# Mutating a minibinder against ribosomal protein bS16

This site on bS16, a protein of the bacterial small ribosomal subunit, mixes positively charged side chains with aromatic and aliphatic ones. A binder must cover the nonpolar surface while finding partners for any polar groups it shields from water.

Target sequence: MVKIRLRRMGSKFRPVYKIVAADARAPRDGKFIEALGHYNPNSKELVLNKELVEKWLSQGAKPTDTVANLLKKQK

Starting minibinder, 79 residues: SEEIRQRGEDIAEAIWFRFAMAVADTGLGHEEFSYKQLKAIADKVIAQVFLDNGITSSFKRRLFRRQFMREFDPLYAGQ

All structures and outcomes here are computed predictions, and real binding may differ. Each mutation is made in the binder, starting from the running best.

## Phe17 to Leu

Problem: Would the Phe17 to Leu mutant be preferred over the starting design?

Solution: Yes, it is predicted to bind better. In helix 1, Phe17 lies against the target's Leu6, Tyr17, Tyr39, Thr66 and Leu70. Leucine keeps all but Leu70, and binder Glu13 gains contact with target Arg5. The smaller hydrophobic side chain may let the helix settle more comfortably. This mutant becomes the running best.

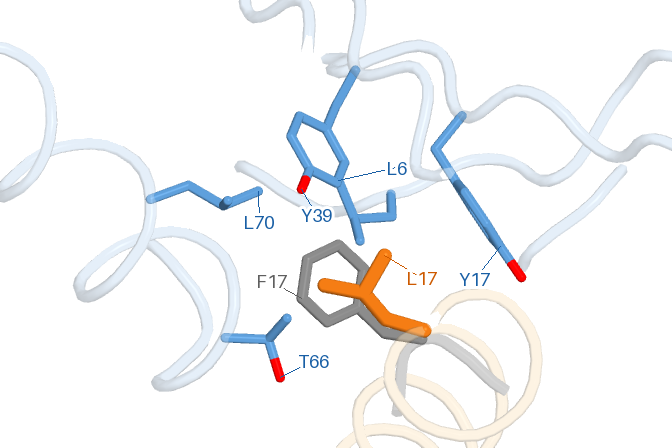
Phe17 to Leu, with the old side chain gray, the new one orange, and target Leu6, Tyr17, Tyr39, Thr66 and Leu70 blue. Here and below, any dashes link polar atoms that lie close in one sampled model; the text goes by what most predictions agree on, which may be fewer bonds.

## Asn53 to His

Problem: What is the expected affinity change for Asn53 to His?

Solution: None to speak of. Either side chain at this helix 2 position only grazes target Asp65, so little seems to be at stake. Asn53 stays.

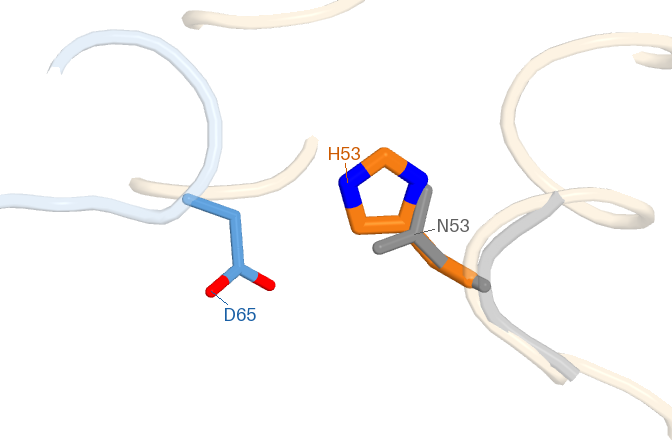
Asn53 to His beside target Asp65.

## Ala14 to Lys

Problem: What verdict would you give Ala14 to Lys?

Solution: Unfavourable; predicted binding goes down. Ala14, in helix 1, just brushes target Thr66. Lysine forms a salt bridge with target Asp65, but among other shifts, binder Leu17 leaves target Thr66 and binder Asp25 loses its bridge to target Lys44. Accommodating lysine may cost more than its bridge returns. Ala14 stays.

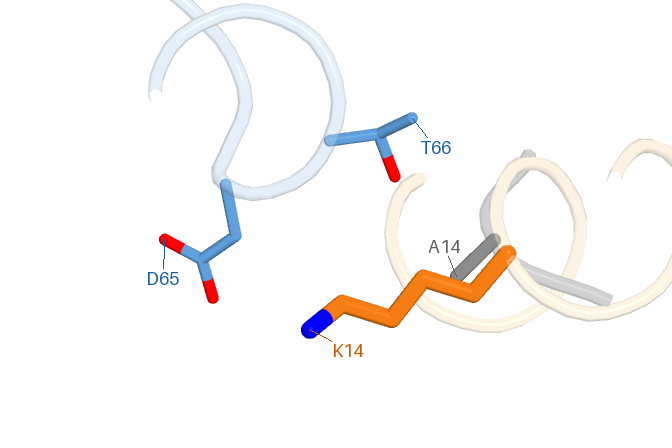
Ala14 to Lys with target Asp65 and Thr66.

## Ala14 to Glu

Problem: How does Ala14 to Glu fare compared with the running best?

Solution: It fares worse in the prediction and is dropped. Like alanine, glutamate hardly reaches target Thr66, so the contacts offer no explanation. With both charges losing here, size may be the difficulty.

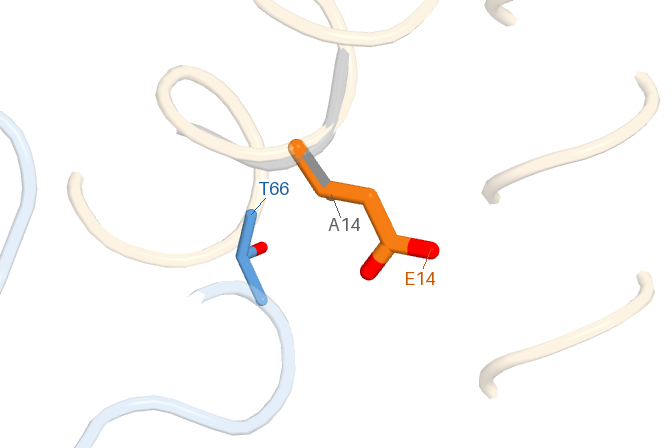
Ala14 to Glu beside target Thr66.

## Met21 to Tyr

Problem: Would Met21 to Tyr be an affinity-maturing change?

Solution: No, predicted affinity stays flat. Met21, in helix 1, skims target Tyr39 and Pro41. Tyrosine rests against both and target Lys44, and hydrogen-bonds to Tyr39. However, binder Leu17 loses target Leu6 and Thr66, and binder Asp25 loses its salt bridge, perhaps cancelling the gains. Met21 stays.

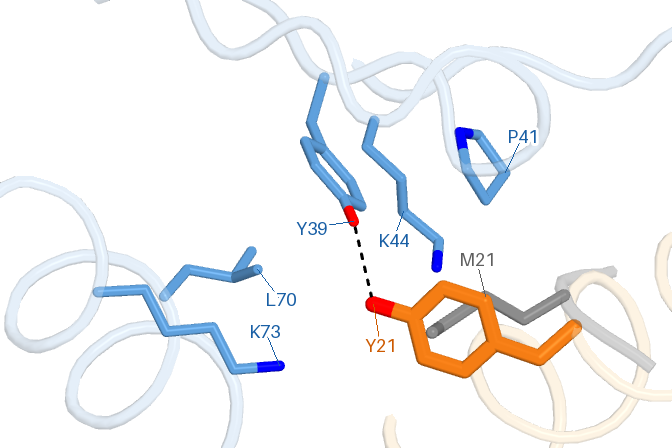
Met21 to Tyr with target Tyr39, Pro41 and Lys44.

## Glu13 to Trp

Problem: How does Glu13 to Trp affect recognition of the target?

Solution: Predicted recognition suffers greatly. From helix 1, Glu13 hydrogen-bonds to the target's Leu6 backbone and Thr64, and lies against its Arg5. The mutant cannot be placed reliably, so its contacts are unknown, but a bulky indole probably cannot replace those bonds. Glu13 stays.

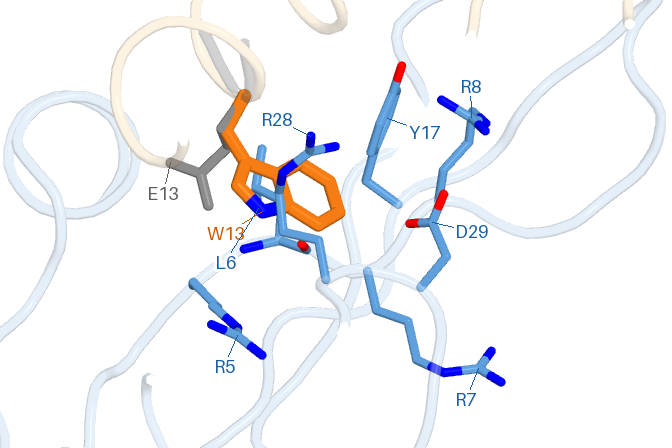
Glu13 to Trp, overlaid on the earlier design's pose, near target Arg5, Leu6, Arg8 and Arg28.

## Glu13 to Leu

Problem: Would the Glu13 to Leu mutant be preferred over the running best?

Solution: No, the running best is predicted to bind far better and is kept. Again the mutant's placement is uncertain. Leucine is closer to glutamate in size, which suggests that the missing hydrogen-bonding carboxylate matters more than bulk.

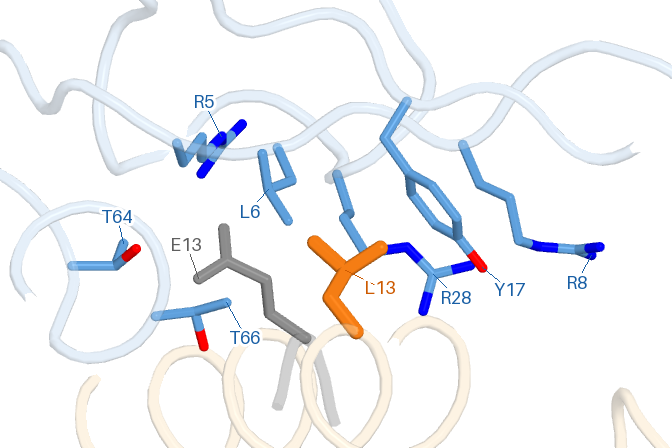
Glu13 to Leu near target Arg5, Leu6, Thr64 and Thr66.

## Trp16 to Gln

Problem: What affinity change is expected for Trp16 to Gln?

Solution: Essentially none. Trp16, in helix 1, leans on target Arg8 and hydrogen-bonds through its backbone to target Tyr17. Glutamine instead sits against Tyr17, while binder Leu75 picks up Arg8, possibly compensating. Trp16 stays.

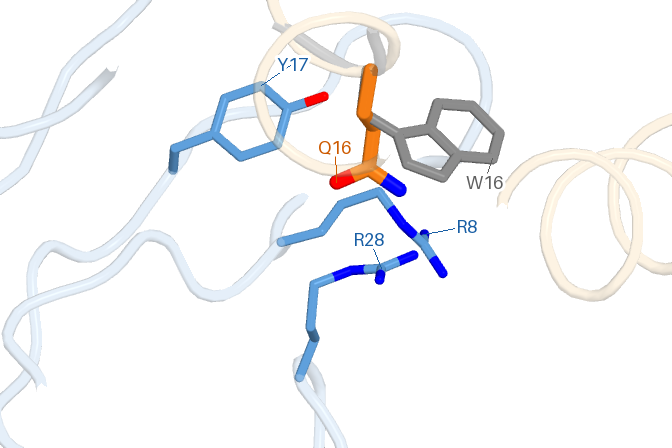
Trp16 to Gln with target Arg8, Tyr17 and Arg28.

## His30 to Tyr

Problem: What is the verdict on His30 to Tyr?

Solution: Favourable; modelled binding goes up. This loop histidine contacts target Phe13 and Pro15 and hydrogen-bonds to the Phe13 backbone. Tyrosine keeps only the packing, and binder Asp25 loses its salt bridge. The larger ring may suit this nonpolar patch, though no new contact accounts for the gain. Tyr30 joins the running best.

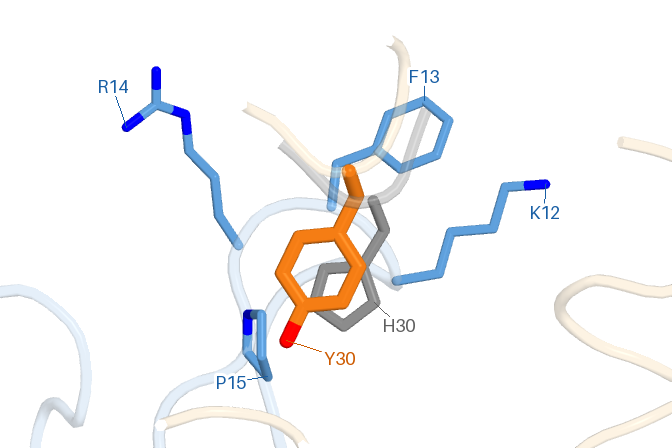
His30 to Tyr with target Lys12, Phe13, Arg14 and Pro15.

## Leu75 to Gln

Problem: How does Leu75 to Gln fare?

Solution: Far worse, by prediction. In helix 3, Leu75 rests on target Lys12 and hydrogen-bonds to it through the binder backbone. Glutamine makes no lasting contact. Binder Glu71 picks up Lys12, but binder Glu9 loses its salt bridge to target Arg28. Leucine may help position the wider interface, and it stays.

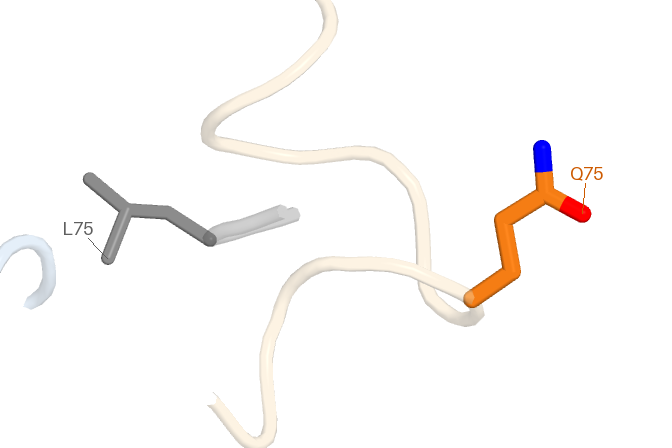
Leu75 to Gln, with the old binder overlaid on the new pose.

## Tyr76 to Arg

Problem: Would Tyr76 to Arg mature affinity?

Solution: No, it sharply erodes predicted affinity. Tyr76, in helix 3, lies along target Lys12 and hydrogen-bonds to its backbone. Arginine finds no stable partner, and binder Leu75 loses its own bond to Lys12. Positive charge may be unwelcome beside that lysine. Tyr76 stays.

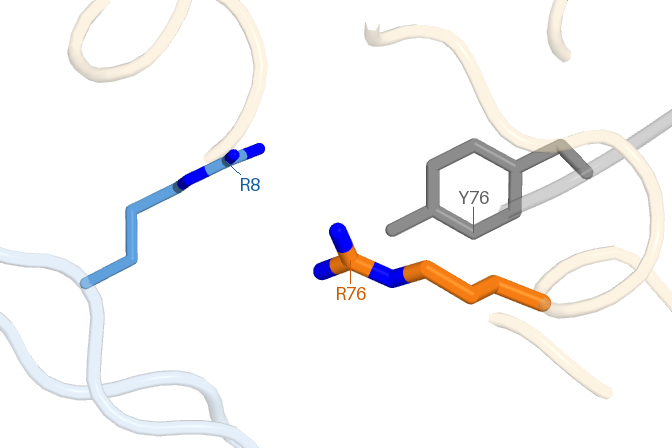
Tyr76 to Arg near target Arg8, with the old binder overlaid on the new pose.

## Gln6 to Phe

Problem: What does Gln6 to Phe do to recognition?

Solution: Modelled recognition suffers badly. Early in helix 1, Gln6 lightly contacts target Met1, Ala24 and Arg25. The mutant has no dependable placement, and those faint contacts do not explain so large a loss. Gln6 stays.

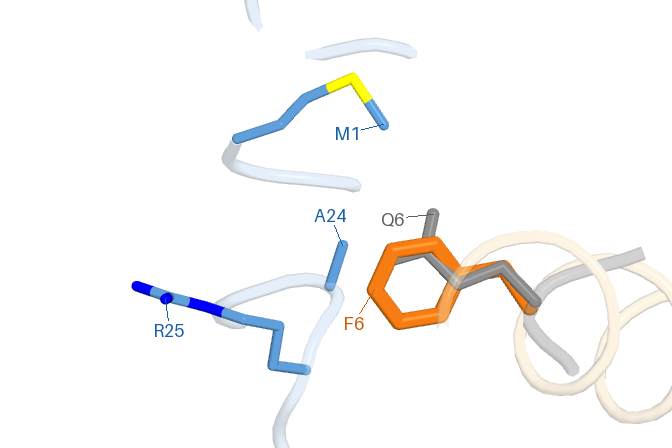
Gln6 to Phe with target Met1, Ala24 and Arg25.

## Trp16 to Met

Problem: Would Trp16 to Met be preferred for engaging the target?

Solution: No, the running best is expected to bind better and is kept. Like glutamine, methionine trades target Arg8 for packing against target Tyr17. Here, though, binder Glu9 loses its bridge to target Arg28, and binder Leu75 its bond to target Lys12. These indirect losses may distinguish the two mutants.

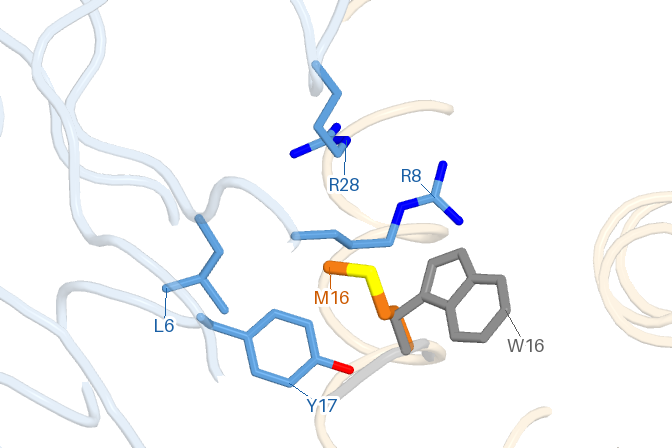
Trp16 to Met with target Leu6, Arg8, Tyr17 and Arg28.

## Tyr76 to Phe

Problem: What is the expected affinity change for Tyr76 to Phe?

Solution: A large decrease. The ring still meets target Lys12, but the hydrogen bond to its backbone disappears, and a new bond from binder Gln79 to Lys12 does not compensate. Arginine also loses that backbone bond, suggesting a need for a precisely placed hydroxyl. Tyr76 stays.

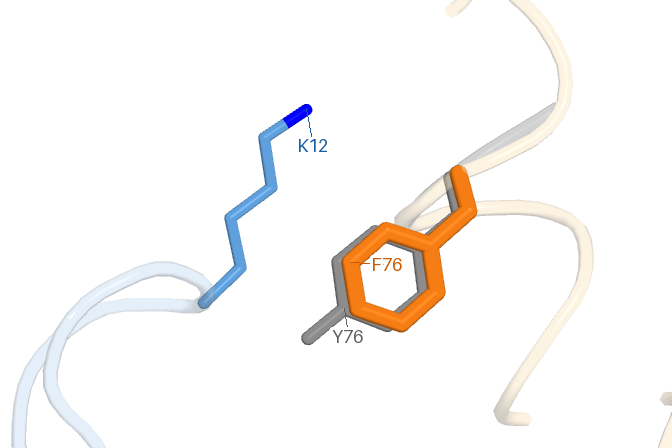
Tyr76 to Phe beside target Lys12.

## Ala14 to Gln

Problem: What verdict does Ala14 to Gln receive?

Solution: Unfavourable; computed binding falls. Glutamine only skirts target Asp65 and Thr66, although binder Glu13 gains a hydrogen bond to Thr66. Positive, negative and neutral replacements all lose, so this position probably prefers a small residue. Ala14 stays.

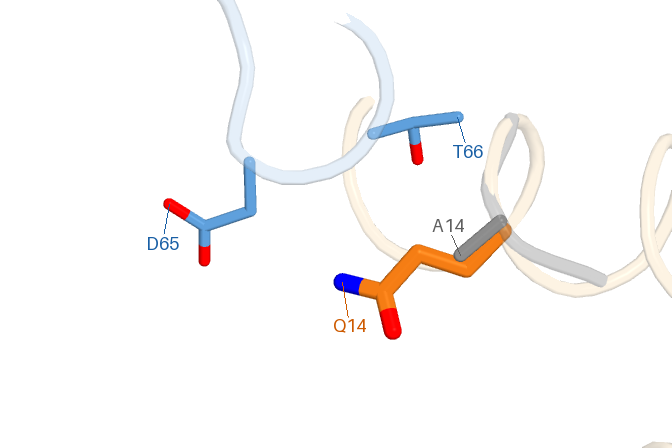
Ala14 to Gln with target Asp65 and Thr66.

## Ala20 to Asp

Problem: How does Ala20 to Asp fare against the running best?

Solution: It is predicted to fare far better. Ala20, in helix 1, contacts only target Pro41. Aspartate keeps that contact, forms a salt bridge with target Arg8, hydrogen-bonds to target Tyr17, and nestles against that ring and target Pro15. Binder Gln6, Glu9 and Leu17 also gain contacts. A short carboxylate seems to satisfy polar groups that alanine cannot. Asp20 joins the running best.

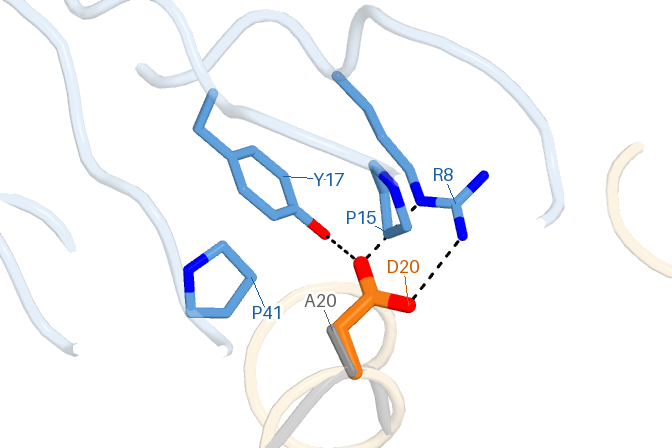
Ala20 to Asp with target Arg8, Pro15, Tyr17 and Pro41.

## Asp10 to Val

Problem: Is Asp10 to Val an affinity-maturing change?

Solution: No, computed affinity stays level. Valine gives up this helix 1 residue's salt bridge to target Lys3 and merely brushes the target's Lys3 and Thr64. The bridge apparently contributes little. Asp10 stays.

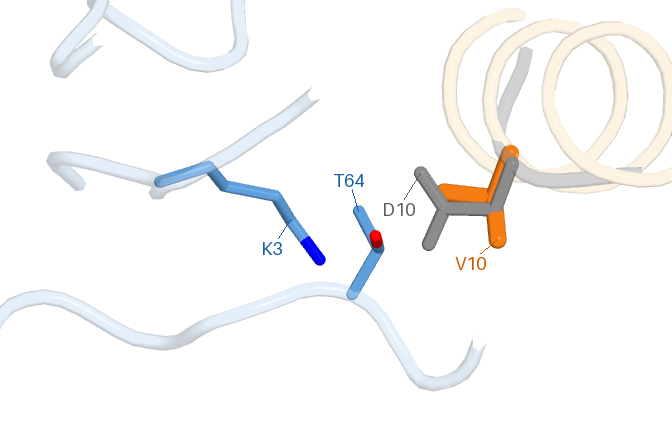
Asp10 to Val with target Lys3 and Thr64.

## Asp25 to His

Problem: Could you explain how Asp25 to His affects recognition?

Solution: Predicted recognition looks essentially the same. Histidine loses the salt bridge from helix 1 to target Lys44 and forms nothing persistent instead. Competition from water may make that bridge worth little. Asp25 stays.

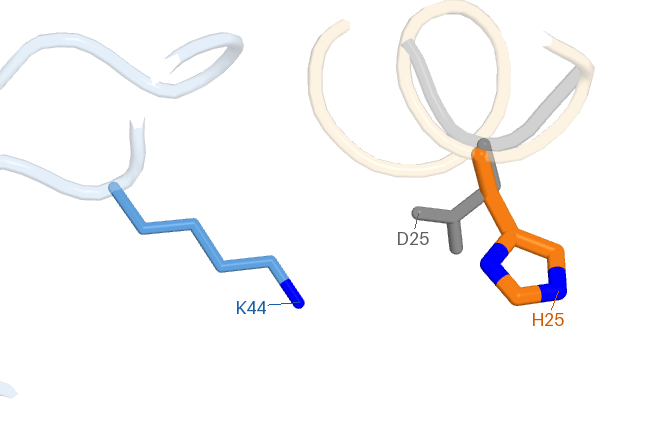
Asp25 to His beside target Lys44.

## What the target wants from a binder

The overall best carries Phe17 to Leu, His30 to Tyr and Ala20 to Asp, and is predicted to bind far better than the start.

Final sequence: SEEIRQRGEDIAEAIWLRFDMAVADTGLGYEEFSYKQLKAIADKVIAQVFLDNGITSSFKRRLFRRQFMREFDPLYAGQ

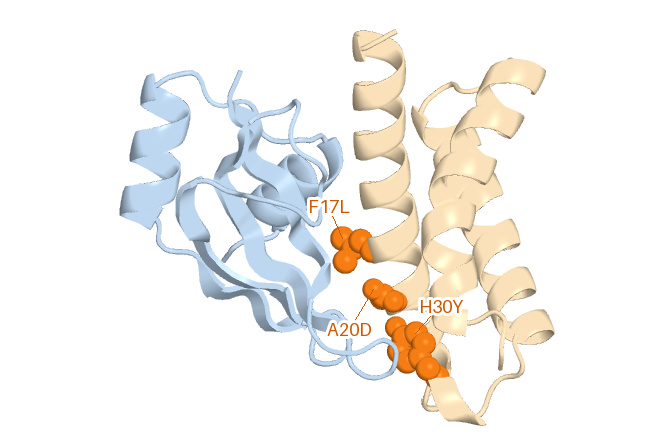
The final complex, with the target pale blue, the binder pale orange, and binder Leu17, Asp20 and Tyr30 as orange spheres.

On binder helix 1, the predictions favour Glu13 to hydrogen-bond with target Leu6 and Thr64, an aliphatic Leu17 for the hydrophobic patch, and a short, acidic Asp20 facing target Arg8 and Tyr17. Elsewhere in the binder, they favour an aromatic Tyr30 against target Phe13 and Pro15, with nonpolar Leu75 and hydroxyl-bearing Tyr76 holding target Lys12.

Binder positions 10, 21, 25 and 53 tolerate the replacements tried, and position 16 accepts glutamine but not methionine. The predictions argue against long side chains at 14, phenylalanine at 6, hydrophobic residues at 13, and giving up the hydrogen bonds at 75 and 76.